Scientist: The target is a TIGR04076 family protein from the TACK group, possibly a single domain of it: MSYEVVVRVKEVRGRCAAGYSEGDSFSIIGFCVEGRVCIHALSSMLTLLSPFLKGIKAELLGIGSGDLGYVQCPDPGPPYTCGGTVIFELERKLKNF

The starting nanobody, numbered sequentially along its chain, is: QVQLVESGGGLVQAGGSLRLSCAASGRTLSGYRMGWFRQAPGKEREFVAVVRAVGGITDYAHSVKGRFTISRDNAKNTVYLQMNSLKPEDTAVYYCAVKDVNKVDPEADYWGQGTQVTVSS

Co-folded model of the target and the binder:
Amino acid sequence: MSYEVVVRVKEVRGRCAAGYSEGDSFSIIGFCVEGRVCIHALSSMLTLLSPFLKGIKAELLGIGSGDLGYVQCPDPGPPYTCGGTVIFELERKLKNF
Amino acid sequence: QVQLVESGGGLVQAGGSLRLSCAASGRTLSGYRMGWFRQAPGKEREFVAVVRAVGGITDYAHSVKGRFTISRDNAKNTVYLQMNSLKPEDTAVYYCAVKDVNKVDPEADYWGQGTQVTVSS
């Protein structure tokens, strides 16, 4: 019985090179990532994941409220790039399965 | 497409042991979470144990921790539940479940048909 952070694709703006769609996810469990992860998206949240996993509330990290946080991938999308951006929802859970 | 078949259930006296197996067919499930749930009569289905897709990480419901051990054999596409020191309250239908780690929903993608475990006092 430990915290897990489920990172869920909340919104895709434009075109995601990694192929994410709304409802796609990956999980952070201890020191590991479970699932398919875009390394650029992961880089944008790395400094936040350990404190969030250890119980620091999202507002203290500047990303949201309580057990829900929000982070975007580094690609700002149009008009600045030809790609798109993804908004991720980070949900801290005590679920085991 | 994927079929999960549980085996190993039965009747056992309190304090005894059983080993459940769940063989998967249709696709390799090495990248999936695999686990066990149970449902006693008149109760909702509850989580029992999970083995994660990464690092062999396991977790257990509090009520079974220390008595039950989950393991997986990816070569045989099979997950096991070793149940020791069984109690009458462990009586339930035990379900194998697997989950694609890349989707939030559903809670599990495939379920077995279940195997009955009955623990007599």

Colleague: Every structure and outcome here is a prediction, and none rests on a binding measurement.

Scientist: The first variant has glycine in place of the binder's Arg52 and aspartate in place of Ala97. Arg52, in CDR2, forms a salt bridge with target Glu4 and contacts Ile29, Glu34 and Asn96. Ala97, in CDR3, rests against target Phe97. What happens?

Colleague: The predicted loss is large, and no reliable pose emerges. Glycine strips out a well-connected side chain, while aspartate puts a charge beside an aromatic ring. Either could be responsible.

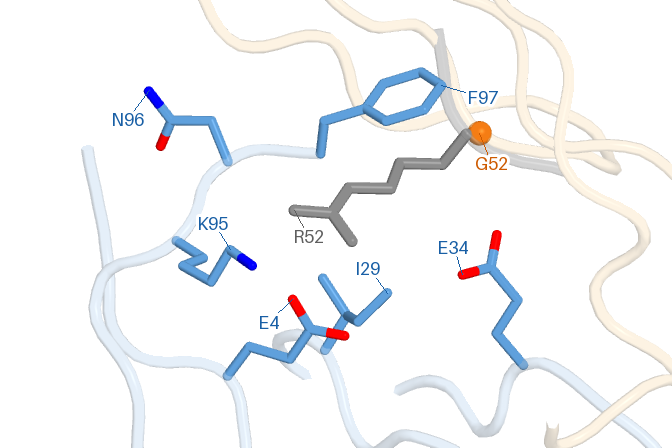
Glycine in place of Arg52, overlaid on the earlier pose near target Glu4, Ile29 and Glu34, with the old side chain gray, the new residue orange and the target blue. In every panel, a dashed line is a polar contact in that particular model; the discussion ignores those that don't recur across predictions.

Scientist: What about tyrosine in place of Arg52, glycine in place of Asp59 and asparagine in place of Asp100? Asp59 only grazes target Met1, Ser2 and Asn96, and Asp100 has no lasting contact.

Colleague: The modelled interaction gets stronger, and this becomes the baseline. Tyr52 hydrogen-bonds to target Glu4 and the Asn96 backbone, and lies against Ile29, Glu34 and Lys95. Gly59 and Asn100 make little or no contact. The ring's broad surface may explain the gain, though no mutation is isolated.

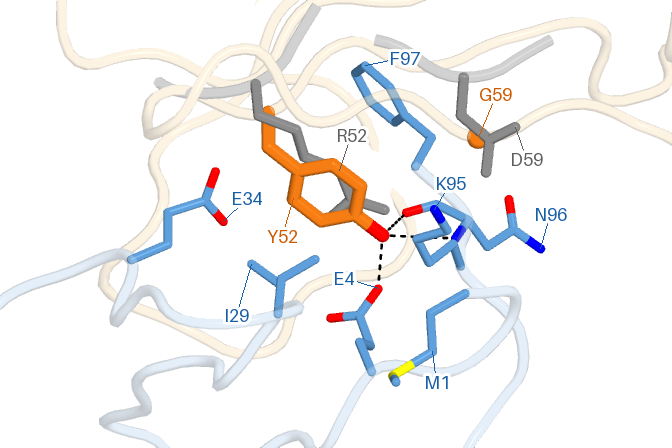
Tyrosine in place of Arg52 and glycine in place of Asp59, with target Glu4, Ile29, Glu34 and Lys95.

Scientist: In CDR3, take isoleucine in place of Ala97, aspartate in place of Val98 and valine in place of Lys99. Ala97 and Lys99 touch target Phe97, Lys99 also bonds to its backbone, and Val98 just brushes it.

Colleague: That is a far poorer predicted binder, with no dependable pose. Crowding, a new charge or the lost lysine bond could each disturb the pocket holding Phe97.

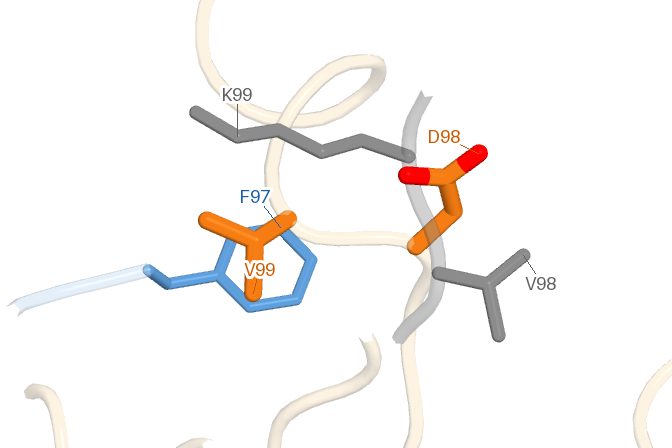
Valine in place of Lys99 and aspartate in place of Val98, overlaid on the earlier pose beside target Phe97.

Scientist: And in CDR1, lysine in place of Arg33 with proline in place of Gly35? Arg33 forms salt bridges with target Glu4 and Glu34 and hydrogen-bonds to Ser27 and the backbone of Asn96 and Phe97. Gly35 hardly reaches Phe97.

Colleague: These are predicted to diminish binding sharply, leaving the pose uncertain. Lysine keeps the charge but probably cannot bridge as many partners, and proline may distort the backbone.

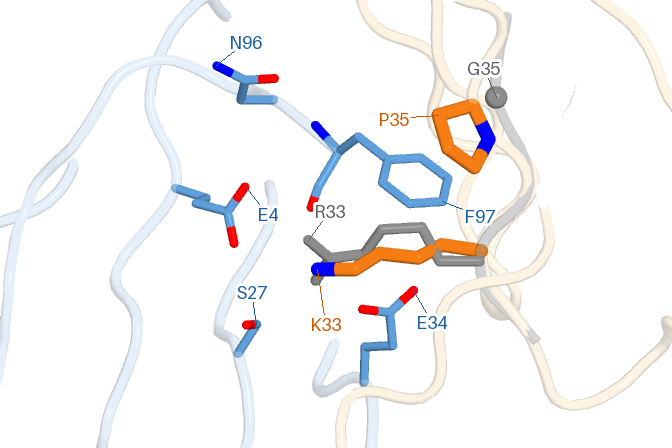
Lysine in place of Arg33 and proline in place of Gly35, overlaid on the earlier pose with target Glu4, Ser27, Glu34 and Phe97.

Scientist: How does leucine fare in place of both Tyr52 and Gly55? Tyr52 has its contacts from target Glu4 to Asn96, while Gly55 skims Cys32.

Colleague: The modelled interaction gets weaker, and its geometry is unresolved. Leucine may cover less than the flat ring does, or the CDR2 turn may need glycine's flexibility.

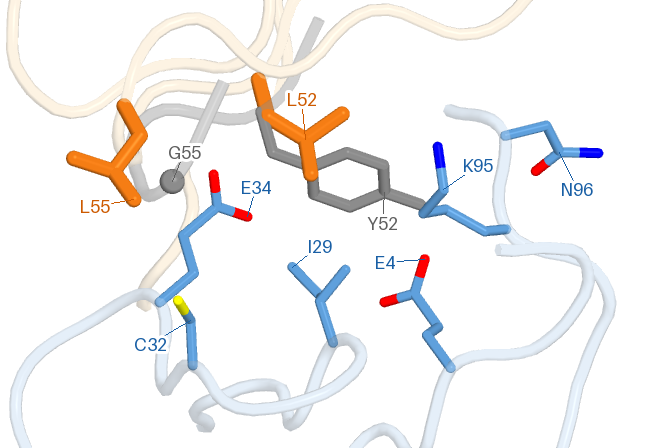
Leucine in place of Tyr52 and Gly55, with target Glu4, Ile29, Cys32 and Glu34.

Scientist: Next is asparagine in place of Val54, which touches target Cys32 and Glu34, and leucine in place of Val101, which touches Glu34 and Gly35.

Colleague: The pair is predicted to be very damaging, and no trustworthy pose results. Compact, nonpolar valines may suit this strand better than a polar or longer side chain.

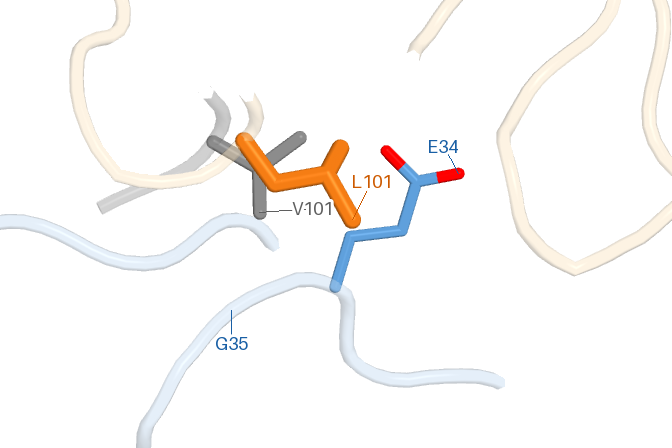
Leucine in place of Val101, with target Glu34 and Gly35.

Scientist: What of tryptophan in place of Met34 and arginine in place of Lys103? Met34 scarcely meets target Phe97, and Lys103 forms a salt bridge with target Asp24.

Colleague: They are predicted to boost binding, and both enter the baseline. Arg103 keeps the salt bridge, lies along Gly23 and Asp24, and hydrogen-bonds to the Glu22 backbone. That extra reach could help. Trp34 remains at the margin, but might act through the binder's own packing.

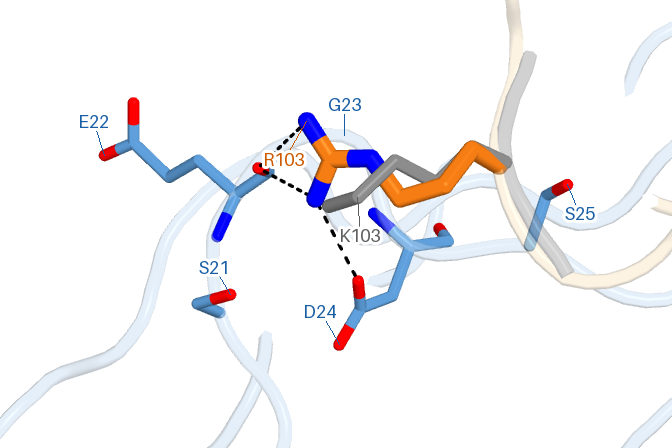
Arginine in place of Lys103, with target Glu22, Gly23 and Asp24.

Scientist: Consider serine in place of Thr28, which has no lasting contact, and methionine in place of Ile57, which sits against target Ile29 and Cys32.

Colleague: It is a poorer predicted binder. Met57 keeps both neighbours and Ser28 stays clear of the target. The binder's Ala108 loses touch with target Phe97, but the local contacts offer no explanation.

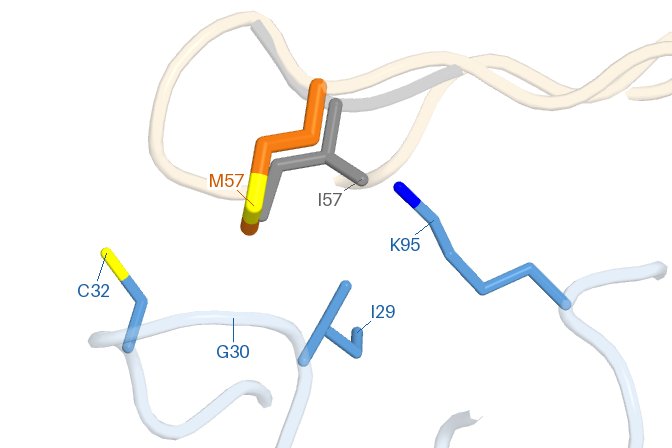
Methionine in place of Ile57, with target Ile29 and Cys32.

Scientist: Suppose methionine in place of Ile57 comes with threonine in place of Asp105, another residue without a steady partner.

Colleague: Predicted binding is essentially unchanged, so the baseline stays. Met57 again meets target Ile29 and Cys32, and Thr105 finds no partner. Either Ser28 caused the previous loss, or Thr105 offsets a cost of methionine.

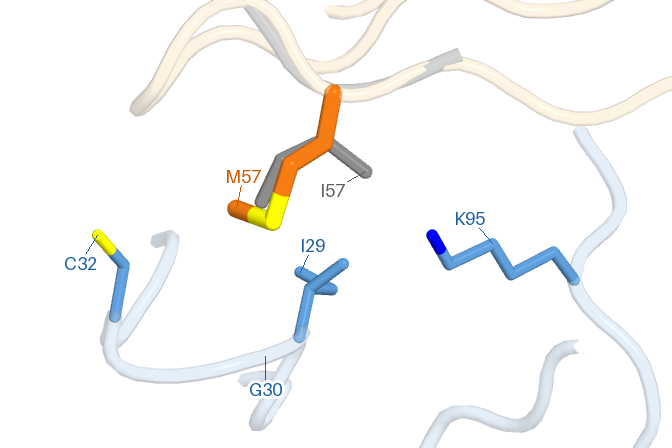
Methionine in place of Ile57, beside target Ile29, Gly30 and Cys32.

Scientist: Now pair threonine in place of Asp105 with aspartate in place of Gly59, which only grazes target Lys95.

Colleague: That brings a large predicted gain and a new baseline. Asp59 forms a salt bridge with Lys95 and contacts target Met1, as framework Phe47 now does too. Thr105 merely brushes target Arg8. The salt bridge is a plausible cause, though Thr105 may contribute. The starting design had Asp59 without this bridge, so its surroundings seem to matter.

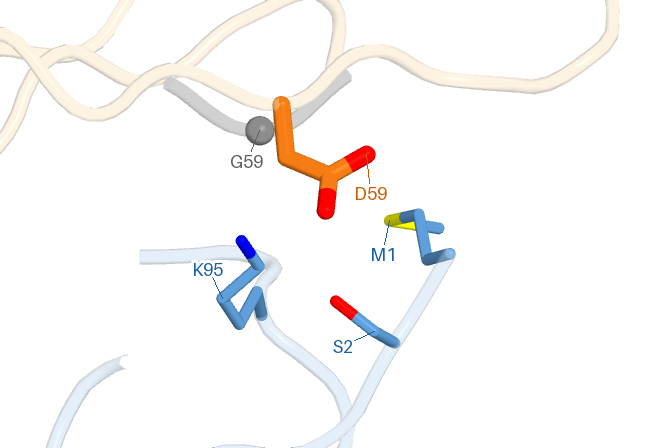
Aspartate in place of Gly59, with target Met1, Ser2 and Lys95.

Scientist: Take phenylalanine in place of Ile57, arginine in place of Lys99 and tyrosine in place of Val104. Ile57 still meets target Ile29 and Cys32, and Lys99 holds Phe97. Val104 touches Val6, and its backbone bonds to Arg8 and Ser25.

Colleague: The result is a predicted loss. Phe57 adds target Phe31, Arg99 keeps the lysine's contacts, and Tyr104 reaches Lys93. However, the backbone bond to Arg8 goes, as does Tyr52's hold on Glu4. The bulkier residues may shift the binder out of its fit.

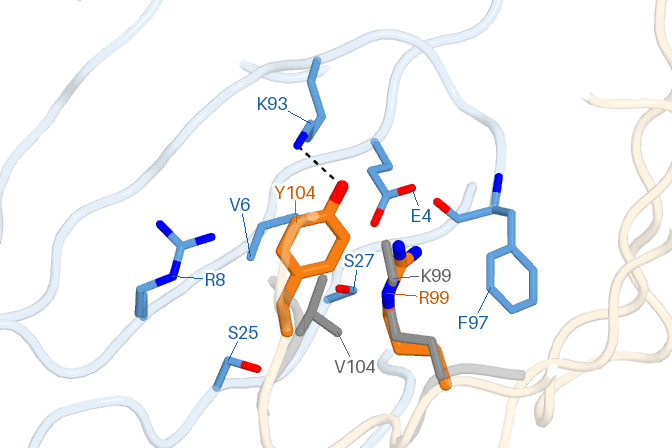
Tyrosine in place of Val104 and arginine in place of Lys99, with target Val6, Arg8, Lys93 and Phe97.

Scientist: What about methionine in place of Val50, which touches target Phe97, and aspartate in place of Asn102, which bonds to the backbones of target Ser25 and Arg36?

Colleague: They are predicted to diminish binding. Asp102 keeps both bonds. Met50 adds contact with target Asn96, while the binder's Phe47 loses Met1 and Asn96. Methionine may crowd the target's tail, or Asp102 may sit poorly near the acidic Asp24 and Glu34.

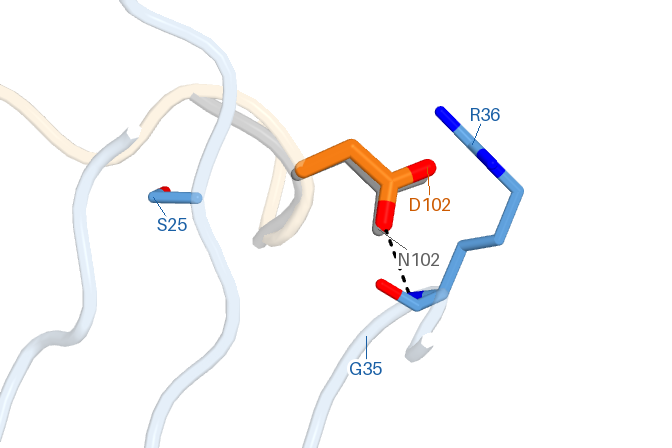
Aspartate in place of Asn102, with target Ser25, Gly35 and Arg36.

Scientist: Another variant has methionine in place of both Trp34 and Ile57, and leucine in place of Thr105. Trp34 and Thr105 only skim target Phe97 and Arg8, respectively, and Ile57 has its usual neighbours.

Colleague: The modelled interaction gets much weaker. The methionines keep the old contacts, and Leu105 has none that last. Elsewhere, Val104 gains contacts, but Tyr52 loses its bond to target Glu4 and Phe47 leaves Met1. These shifts hardly explain so large a drop, so Trp34 or Thr105 may support the binder's shape.

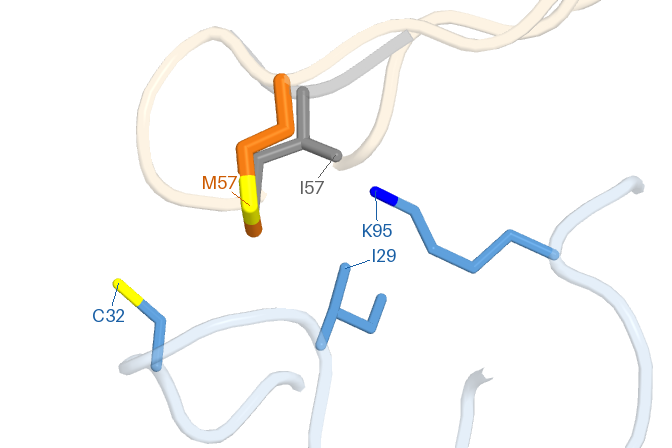
Methionine in place of Ile57, with target Ile29, Cys32 and Lys95.

Scientist: And leucine in place of Tyr52 and Val104, with asparagine in place of Ile57? Tyr52 and Ile57 share target Ile29, while Val104 lies on Val6.

Colleague: It is a much poorer predicted binder, without a credible pose. Losing both the ring and a nonpolar side chain may leave Ile29 poorly covered. Both variants with Leu52 fare badly, though neither tests it alone.

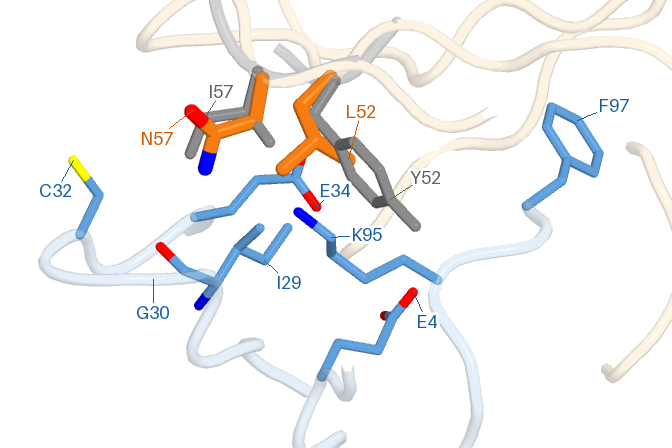
Leucine in place of Tyr52 and asparagine in place of Ile57, overlaid on the earlier pose with target Glu4, Ile29 and Cys32.

Scientist: How about asparagine in place of Arg33, which bridges target Glu4 and Glu34, and tyrosine in place of Val104, beside target Val6?

Colleague: A heavy predicted loss follows, and the binder finds no settled position. Tyr104 allowed a pose earlier, so suspicion falls mainly on short, neutral Asn33, which cannot form either salt bridge.

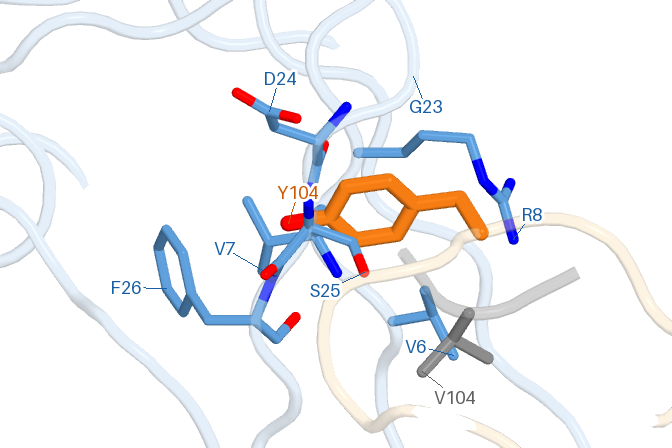
Tyrosine in place of Val104, overlaid on the earlier pose with target Val6, Arg8 and Ser25.

Scientist: Take methionine in place of Val54, which now contacts target Cys32, Val33 and Glu34, and serine in place of Asn102, with its bonds to target Ser25 and Arg36.

Colleague: That is predicted to be damaging. Met54 keeps its neighbours, and Ser102 keeps the backbone pairing with Ser25 but loses Arg36, perhaps because it is too short. Tyr52's packing against target Glu4 and Asp59's against Met1 also lapse.

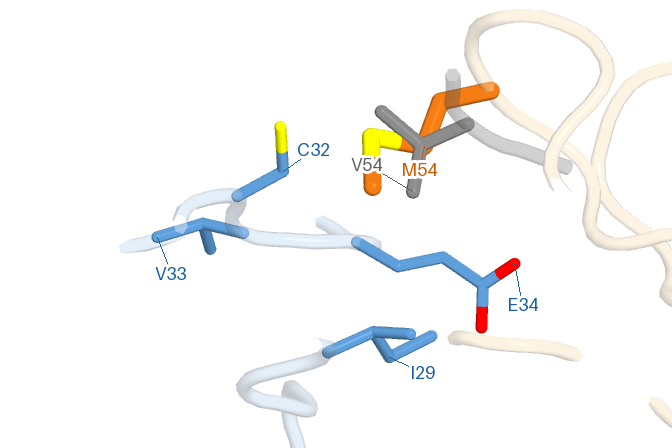
Methionine in place of Val54, with target Cys32, Val33 and Glu34.

Scientist: What happens with phenylalanine in place of Tyr52 and histidine in place of Arg103? Tyr52 hydrogen-bonds to target Glu4, and Arg103 bonds to Glu22, Asp24 and Ser25.

Colleague: They are predicted to be tolerated, with no real change, and the baseline stands. Phe52 loses Glu4 but still covers Ile29, Glu34 and Lys95. His103 loses Glu22 and the Asp24 salt bridge, but bonds to Gly23 and Ser25. The ring at 52 seems to matter more than its hydroxyl, and the bridge at 103 looks dispensable.

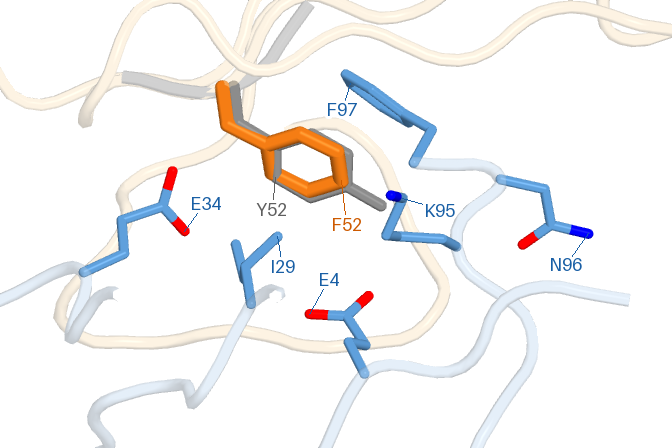
Phenylalanine in place of Tyr52, with target Glu4, Ile29, Glu34 and Lys95.

Scientist: And tyrosine in place of Arg33 and Ile57, with asparagine in place of Arg103? The arginines pair with target Glu4, Glu34 and Asp24, and Ile57 rests on Ile29 and Cys32.

Colleague: The modelled interaction gets far weaker, with no convincing pose. Every variant replacing Arg33 behaves this way, which suggests it anchors the interface, although other mutations always accompany the change.

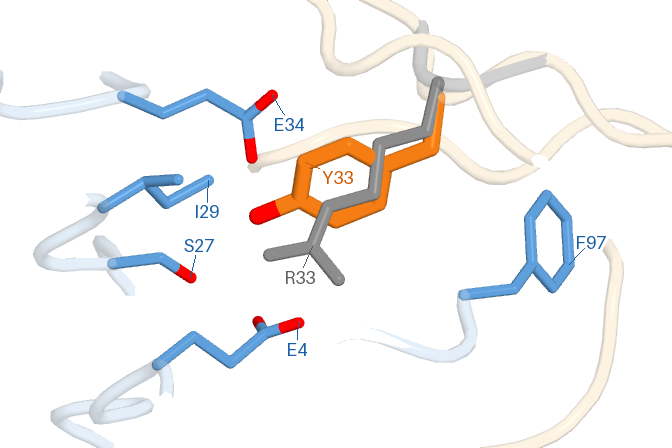
Tyrosine in place of Arg33, overlaid on the earlier pose with target Glu4, Ser27 and Glu34.

Scientist: Which design comes out best overall?

Colleague: The baseline carrying Trp34, Tyr52, Asn100, Arg103 and Thr105, with Asp59 restored. It is a far better predicted binder than the start, and its interface is modelled with confidence: QVQLVESGGGLVQAGGSLRLSCAASGRTLSGYRWGWFRQAPGKEREFVAVVYAVGGITDYAHSVKGRFTISRDNAKNTVYLQMNSLKPEDTAVYYCAVKNVNRVTPEADYWGQGTQVTVSS

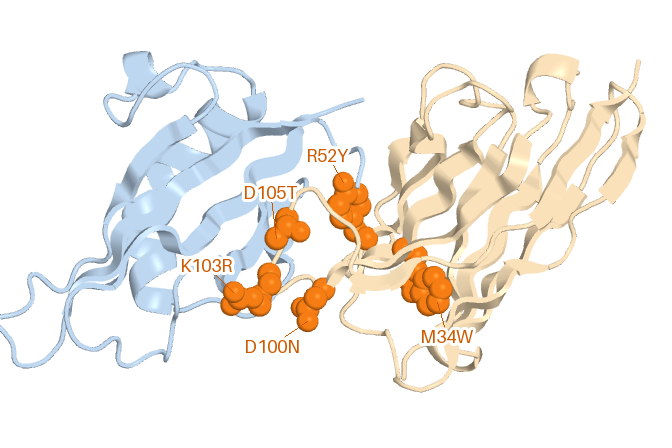
The final complex, with the target pale blue, the binder pale orange and side chains that differ from the start as orange spheres.

Scientist: So what does this target want from a binder?

Colleague: The predictions favor arginine at 33 between target Glu4 and Glu34, an aromatic ring at 52 over Ile29, and aspartate at 59 facing Lys95. They favor keeping the pocket for target Phe97, formed by the binder's Phe37, Phe47, Val50, Ala97, Lys99 and Ala108, and modest nonpolar residues at 54, 57, 101 and 104. Asn102, arginine or histidine at 103, and Val104 bond along the target's edge around Ser25. Trp34 and Thr105 seem worth keeping despite little contact. The predictions argue against replacing Arg33, losing the ring at 52, putting asparagine on the nonpolar patches, or adding bulk or negative charge around target Phe97. Since the mutations come in groups, each preference remains an inference.